# Minibinder edits against an Actinotalea PadR family regulator

The target was a PadR family transcriptional regulator from Actinotalea.

Target sequence: MGLADTSESLQRALLPVATLRLVAHAPQHGYALIAALRAAGFTKAQGGTLYPLLRAMEEDGLVASRWEVPATGPARKVFEATSRGLARSAADEDTIEESLRTVRRLGAPGGSTT

Starting binder sequence: MRWERHLDAAFDYILDNYELSDEQFDRLIRLMEELARELEEEGGDDYTEEEVREAALRAFKERIQ

In silico complex, binder last:
């Protein structure tokens, strides 16, 4: 994998974290999630990727879903974070921050002293 | 709702057994949304898992495959 692939690899690795963060912010249906992720630059965000991911999150107890069938307008499946999902989203943010700090320490002048 | 679990199971089955293009996947989502409305309006808890699965698979094969 070359340097041009680093951004693509990071987007793939971060897609679950980004998805959970959006769901943790507010209940979302899948179409809204795809649109928001694509607008943020996650070009691999599409139904075939996101729905298996959301299914896995639901199995892990991080996300819950329900069908909404309003009197008018389309039915839709809505996802929202559980309490475990909220905690995991915060922990993921901490993990990402620590990973970045580690990379920076390895490349800094004198950084090995910390 | 029992029909929600049945519909979700049918959706999962299709995902596990068919390779879909992005366009086919988008059409599948819309199909599932249509079926959800029909099930809610028709008293979908009266349908068995098999009945929901067969209806979803038939519609998938006719409209998306």
């Amino acid at each position: 994998m070359g340097l041009a692939d680093t951004s693509e690899s990071l987007q793939r690795a971060l897609l679950p974290v980004a998805t959970l963060r959006l769901v943790a912010h507010a209940p979302q249906h899948g179409y809204a999630l795809i649109a928001a992720l694509r607008a943020a630059g996650f070009t691999k965000a599409q139904g075939g990727t996101l729905y298996p991911l959301l299914r896995a999150m639901e199995e892990d107890g991080l996300v819950a879903s329900r069908w909404e069938v309003p009197a008018t307008g389309p039915a839709r499946k809505v996802f929202e974070a559980t309490s475990r999902g909220l905690a995991r989203s915060a922990a993921d943010e901490d993990t990402i921050e620590e990973s970045l700090r580690t990379v920076r320490r390895l490349g800094a002048p004198g950084g090995s002293t910390t | 709702m029992r029909w929600e679990r049945h519909l979700d199971a049918a959706f999962d089955y299709i995902l596990d057994n068919y390779e879909l293009s992005d366009e086919q996947f988008d059409r599948l989502i819309r199909l599932m949304e249509e079926l959800a409305r029909e099930l809610e309006e028709e008293g979908g808890d009266d349908y068995t898992e098999e009945e929901v699965r067969e209806a979803a698979l038939r519609a998938f094969k006719e409209r998306i495959q």

All structures and binding effects described here were predicted by computer, not measured in a laboratory.

## Trial 1: F11N, D22Q, F25L

Binder F11, in helix 1, packed against target Y51. In helix 2, D22 grazed target Q46, and F25 lay against target G47, G48 and Y51. The model's verdict on F11N, D22Q and F25L was a probable loss in affinity, so the starting design remained the current lead.

Q22 hydrogen-bonded to target Q46 and T49 and packed on G48, while binder D26 and I29 picked up contacts along the target's glycines. However, N11 had no steady contact and L25 kept only G48. Removing both aromatic rings from Y51 may have cost more than the new contacts returned.

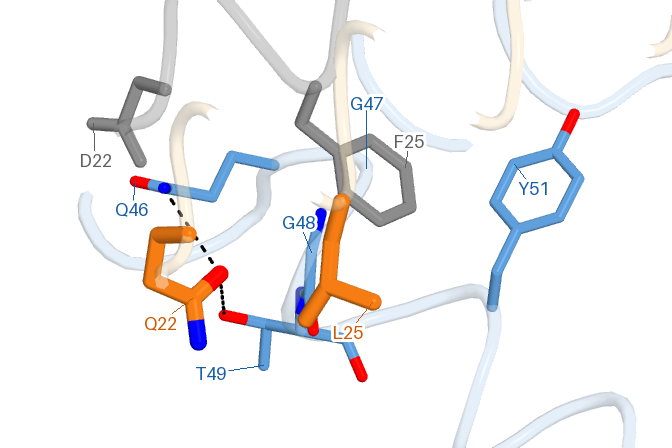
F25L and D22Q near target Q46, G47, G48, T49 and Y51, with old side chains in gray, new ones in orange and target residues in blue. Each close-up shows one of several predicted models, with close polar atoms joined by dashes; the text follows the consensus of the predictions, so the two can differ.

## Trial 2: E4K

Binder E4, in helix 1, packed on target W67. The E4K variant was predicted to bind much worse and was dropped.

K4 still packed on W67 and added a hydrogen bond to its backbone, but binder W3 lost its own contact with that residue. A positive charge may be unwelcome near target R66 and K77, although the contacts alone did not explain so large a drop.

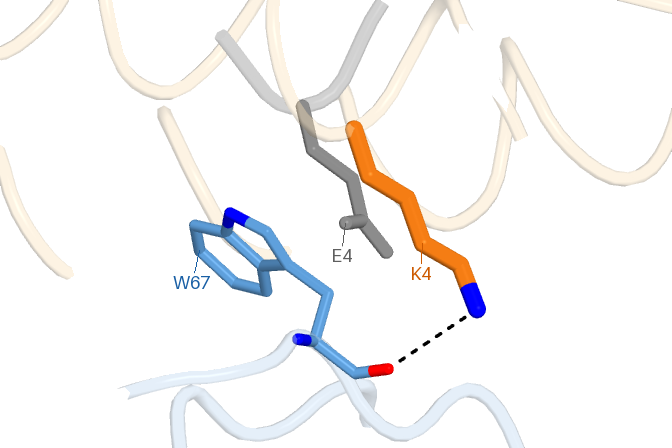
E4K beside target W67.

## Trial 3: E4L, D22K, F25I

Binder E4 rested on target W67, D22 brushed target Q46, and F25 covered target G47, G48 and Y51. In the prediction, E4L, D22K and F25I together seemed to hurt binding badly, and none was kept.

The model could not place this binder reliably. Losing the flat ring at 25 and adding positive charge to an arginine-rich interface were both plausible causes, but the trial did not separate them.

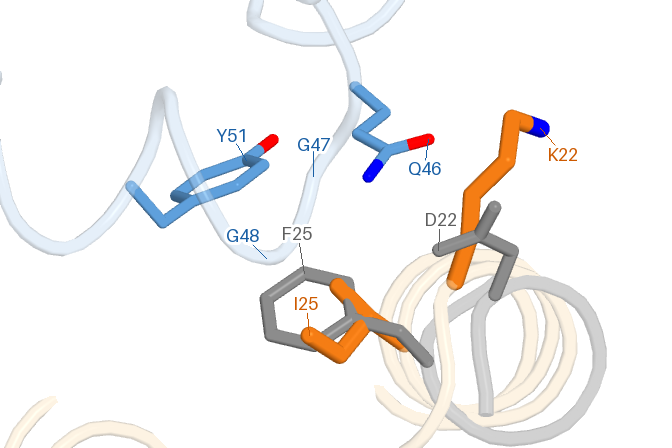
F25I and D22K near target Q46, G47, G48 and Y51.

## Trial 4: R37Q

Binder R37, in helix 2, packed on target V69 and hydrogen-bonded to the backbone of P70 and G73 in the same loop. The R37Q variant's predicted affinity fell sharply, so arginine stayed.

Q37 only skimmed target V69, G73, P74 and A75. Arginine is long and can donate hydrogen bonds to several backbone carbonyls at once, and the shorter glutamine probably could not hold the loop that way.

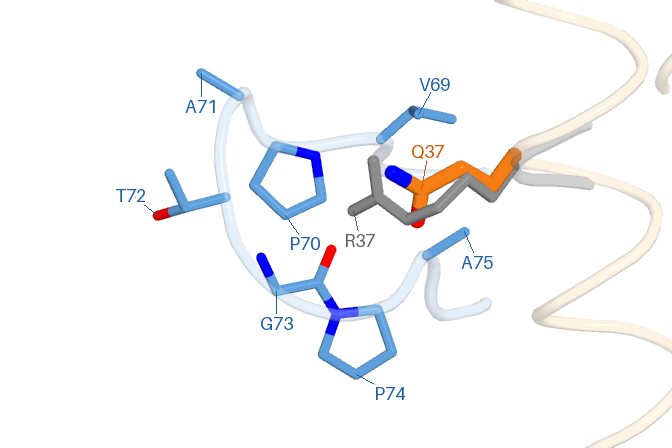
R37Q beside the target loop from V69 to A75.

## Trial 5: D16Y

Binder D16, in helix 1, formed a salt bridge with target R55. Following D16Y, the modelled complex was less stable, and the edit was discarded.

Y16 found no lasting contact, and binder D12 stopped packing on R55. The tyrosine apparently gave up a charge pair without supplying anything in its place.

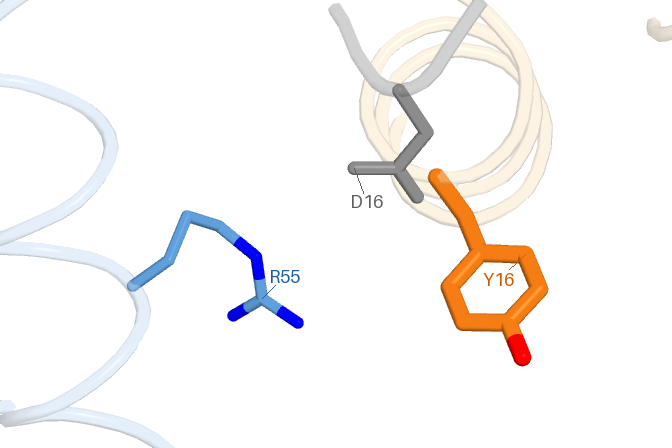
D16Y near target R55.

## Trial 6: E4L, D8E, D22Y

Binder E4 packed on target W67, and D22 lightly touched target Q46. D8, in helix 1, hydrogen-bonded to W67 and formed a salt bridge with target K77. Applied to the current lead, E4L, D8E and D22Y strongly disfavored predicted binding and were set aside.

No dependable binding arrangement emerged. Glutamate kept the charge at 8, but its extra length may have spoiled the geometry, and either of the other edits could equally have been responsible.

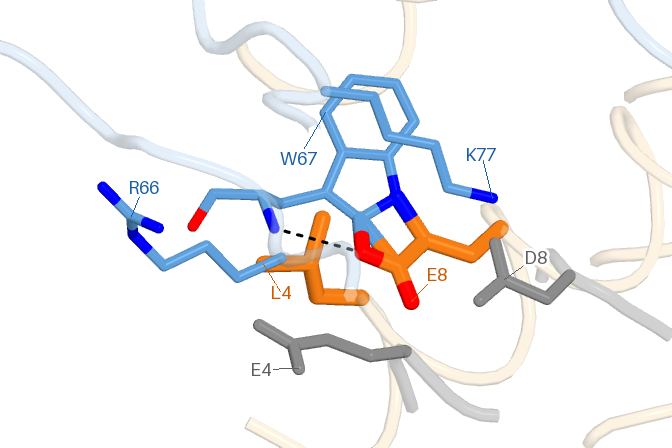
D8E and E4L near target R66, W67 and K77.

## Trial 7: L7V

Binder L7, in helix 1, packed on target W67. The prediction for L7V read as a loss in affinity, so leucine was retained.

V7 still touched W67. Valine is shorter and less suited to helices, so it probably fitted the tryptophan less snugly or weakened the helix.

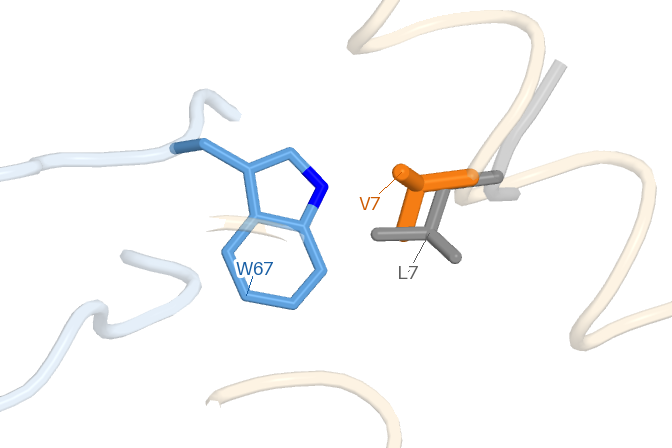
L7V beside target W67.

## Trial 8: E40A

Binder E40, in helix 2, packed on target V69. The E40A variant was predicted to bind about equally well, and the current lead did not change.

A40 kept the V69 contact. This suggested that the part of the side chain nearest the helix did the packing and that the carboxylate added little.

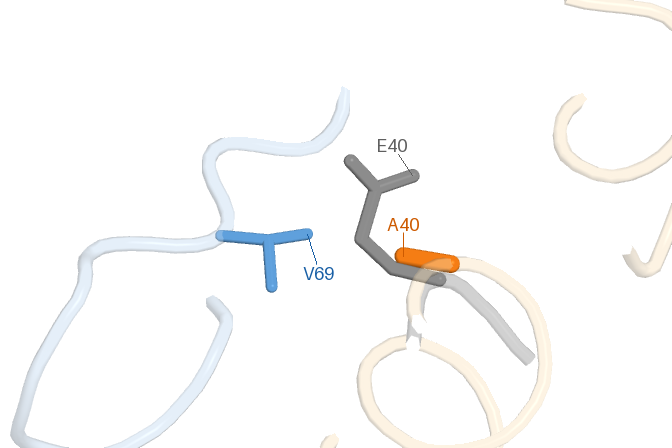
E40A beside target V69.

## Trial 9: D12Y

Binder D12, in helix 1, packed on target R55 and formed a salt bridge with it. D12Y seemed to help binding in the model, and the variant became the current lead.

Y12 packed on target Y51 and R55 and hydrogen-bonded to the backbone of Y51. Its broad ring and anchoring hydroxyl probably outweighed the lost charge pair, especially with binder D16 still available to pair with R55.

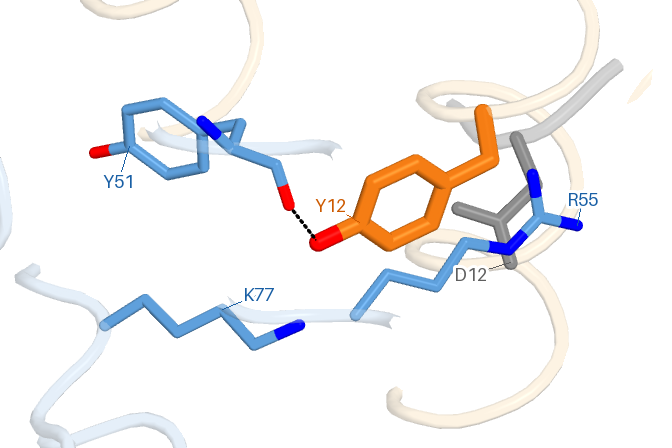
D12Y among target Y51, R55 and K77.

## Trial 10: D16N

Binder D16 was now the acid paired with target R55. With D16N, computed affinity for the target decreased steeply, and the edit was rejected.

N16 made no steady contact. Asparagine is nearly the same size as aspartate but neutral, so this result, like D16Y, pointed to the charge as what mattered. The penalty may have been larger here because D12Y had already removed the other acid at R55.

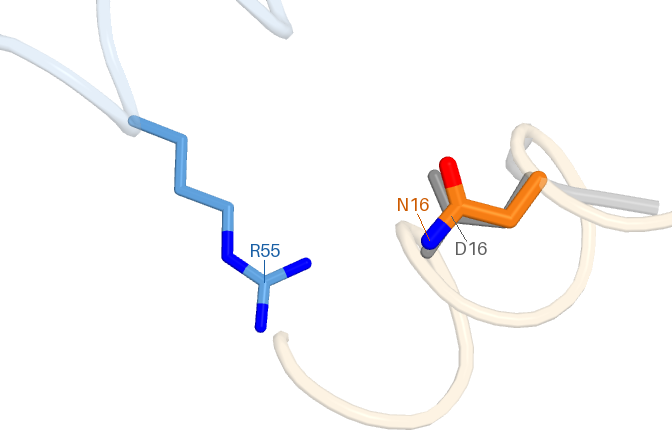
D16N near target R55.

## Trial 11: D8S, F25M, E40V

Binder D8 engaged target W67 and K77, F25 packed on target G47, G48 and Y51, and E40 touched target V69. After D8S, F25M and E40V, the complex was predicted to be less stable, and the current lead stood.

S8 hydrogen-bonded to W67 and K77 but could not form a salt bridge, and M25 lost G48. V40 kept V69, and binder Y12 gained packing on K77. Since position 40 had tolerated alanine, the lost charge at 8 or the lost ring at 25 was the likelier cause.

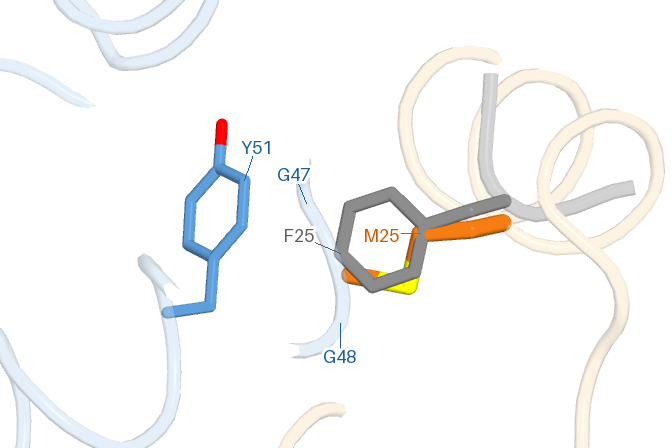
F25M against target G47, G48 and Y51.

## Trial 12: Y12W, A36R, R37K

Binder Y12 contacted target Y51 and R55. In helix 2, A36 packed on target W67, and R37 held the target loop at V69, P70 and G73. Introduced into the current lead, Y12W, A36R and R37K weighed heavily against binding in the model and were not carried forward.

The binder's position was too uncertain to read contacts from. Tryptophan lacks the tyrosine hydroxyl, arginine could crowd W67, and lysine offers fewer hydrogen bond donors than arginine. Any of these might have contributed.

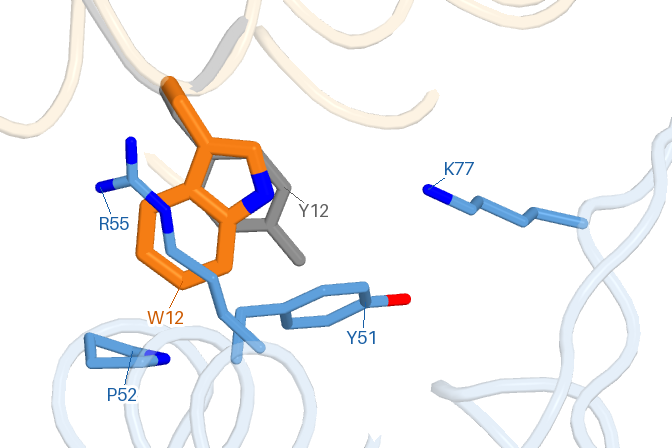
Y12W near target Y51, P52, R55 and K77, with the variant superimposed on the earlier design's pose.

## Trial 13: F11L, L15I, M32F

In helix 1, binder F11 packed on target Y51, while L15 barely reached target Y51 and P52. M32, in helix 2, packed on target W67. The computed result for F11L, L15I and M32F was a probable gain in affinity, and all three entered the current lead.

L11 only grazed Y51, but I15 packed on both Y51 and P52. F32 lay against W67, and binder E4 gained a hydrogen bond to that residue's backbone. A rearranged hydrophobic surface or the new ring at W67 may have helped, though no single edit could be credited.

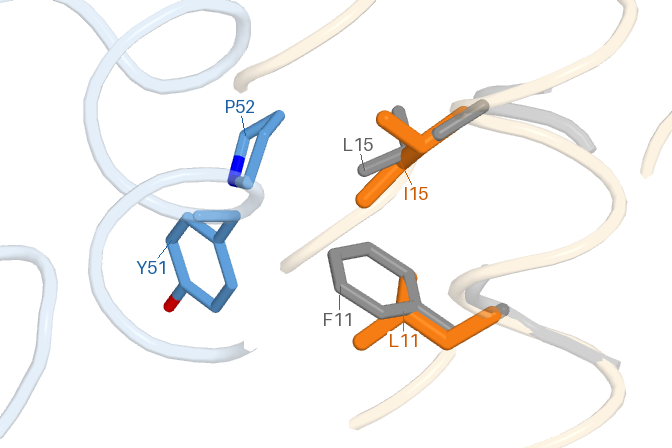
L15I and F11L near target Y51 and P52.

## Trial 14: D8Q, F25H, R37W

Binder D8 bonded to target W67 and K77, F25 lay over target G47, G48 and Y51, and R37 gripped the target loop at V69, P70 and G73. The variant with D8Q, F25H and R37W was expected to bind far worse and was abandoned.

The prediction did not settle on a credible complex. Replacing R37 had been costly on its own in trial 4, and this variant also neutralized position 8 and made the ring at 25 smaller and more polar.

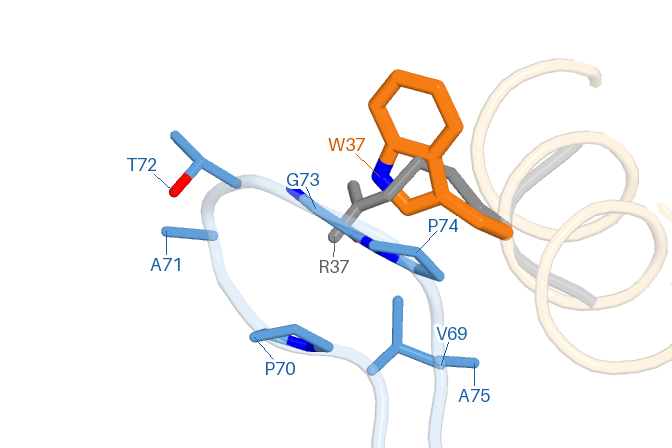
R37W beside the target loop from V69 to A75.

## Trial 15: E4N, F32L, E33Y

Binder E4 and F32 both packed on target W67, with E4 also bonding to its backbone. E33, in helix 2, packed on target A75 and formed a salt bridge with target R76. E4N, F32L and E33Y appeared to do serious harm to modelled binding, so the current lead was unchanged.

N4 kept the W67 contacts and added target R66, and L32 still touched W67. Y33 packed on W67, A75 and R76, but the salt bridge was gone. Elsewhere in the binder, L11 reached target K77, A36 lost W67, and D8 sat near the like-charged target E58. The missing charge pair and altered packing around W67 may have outweighed the added contacts.

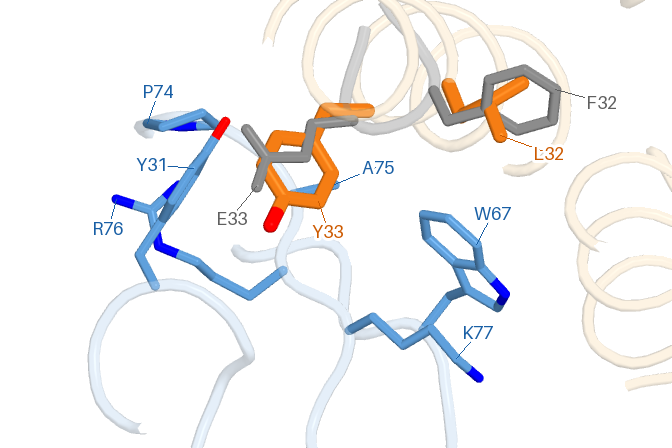
E33Y and F32L near target Y31, W67, P74, A75, R76 and K77.

## Trial 16: E4Q, D22E, E49R

Binder E4 packed on target W67 and bonded to its backbone, and D22 now packed on target Q46. E49, in helix 3, had no steady target contact. With E4Q, D22E and E49R, predicted affinity increased, and this variant took over as the current lead.

Q4 preserved the W67 contacts, and R49 also made no lasting contact. E22 kept Q46 and formed a salt bridge with target R38, although binder D8 lay close to target E58. Glutamate's longer reach to R38 was a plausible source of the gain, but it was not tested alone.

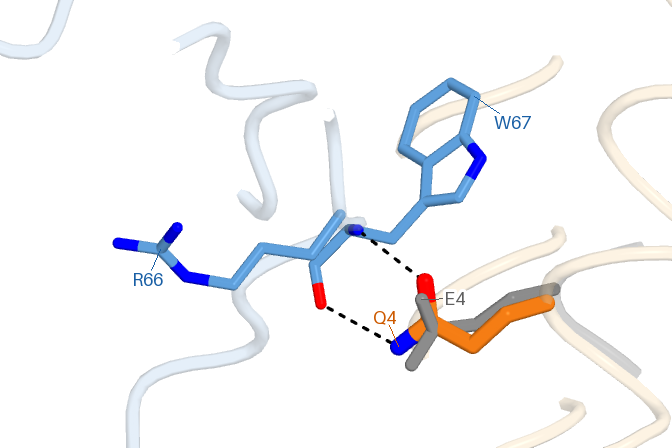
E4Q beside target R66 and W67.

## Trial 17: D8V, R37Y, E40K

Binder D8, lying near target E58, bonded to target W67 and K77. R37 and E40 packed on target V69, and R37 also bonded to the backbone of P70 and G73. Following D8V, R37Y and E40K, the computed complex was much less stable, and the edits were dropped.

No trustworthy pose was found. Valine would remove any repulsion from E58, but also the bonds to W67 and K77, and tyrosine probably could not replace arginine at the loop.

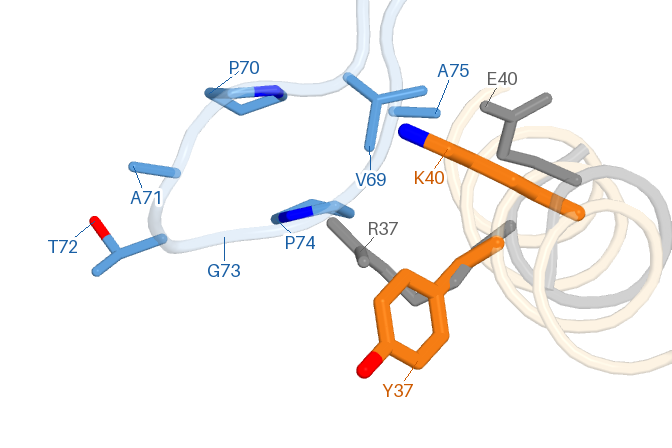
R37Y and E40K beside the target loop from V69 to A75.

## Trial 18: W3Q, F25T, E33W

Binder W3, in helix 1, packed on target W67 and V69, and F25 on target G47, G48 and Y51. E33 now packed on target Y31, A75 and R76, with a hydrogen bond to Y31 and a salt bridge to R76. Applied to the current lead, W3Q, F25T and E33W were predicted to disfavor binding strongly and were not adopted.

The model gave no reliable placement. The variant removed aromatic packing at 3 and 25 along with the charge pair at 33, and their separate costs could not be resolved.

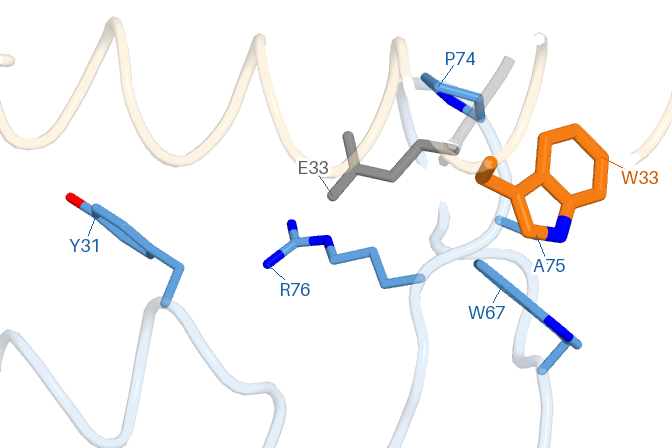
E33W near target Y31, W67, P74, A75 and R76.

## Final design

The best design was the trial 16 variant, which carried E4Q, F11L, D12Y, L15I, D22E, M32F and E49R. It was predicted to bind far better than the starting design, and its interface was modelled with confidence.

Final binder sequence: MRWQRHLDAALYYIIDNYELSEEQFDRLIRLFEELARELEEEGGDDYTREEVREAALRAFKERIQ

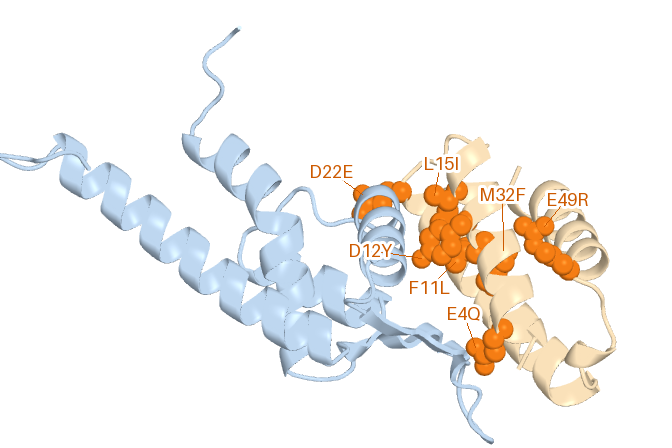
The whole final complex, with the target in pale blue, the binder in pale orange and side chains that differ from the start as orange spheres.

## What the target wants from a binder

The predictions favored a close, mostly hydrophobic enclosure of target W67, supplied by binder W3, L7, F32 and A36, with Q4 bonding to the W67 backbone. Around target Y51, they favored tyrosine at binder 12 and phenylalanine at 25, supported by L11 and I29. Every variant that replaced F25 fared worse, although each carried other edits too.

The clearest polar preferences were arginine at binder 37, for the backbone of the target loop, and aspartate at 16, for target R55. The best design also paired binder D8 with target K77, E22 with R38, and E33 with R76, though these were only ever tested in combination. Not every acid was needed: position 12 did better with tyrosine, and 40 tolerated alanine.

The predictions argued against lysine at binder 4, shortening leucine 7 to valine, removing the charge at 16, and giving up arginine 37.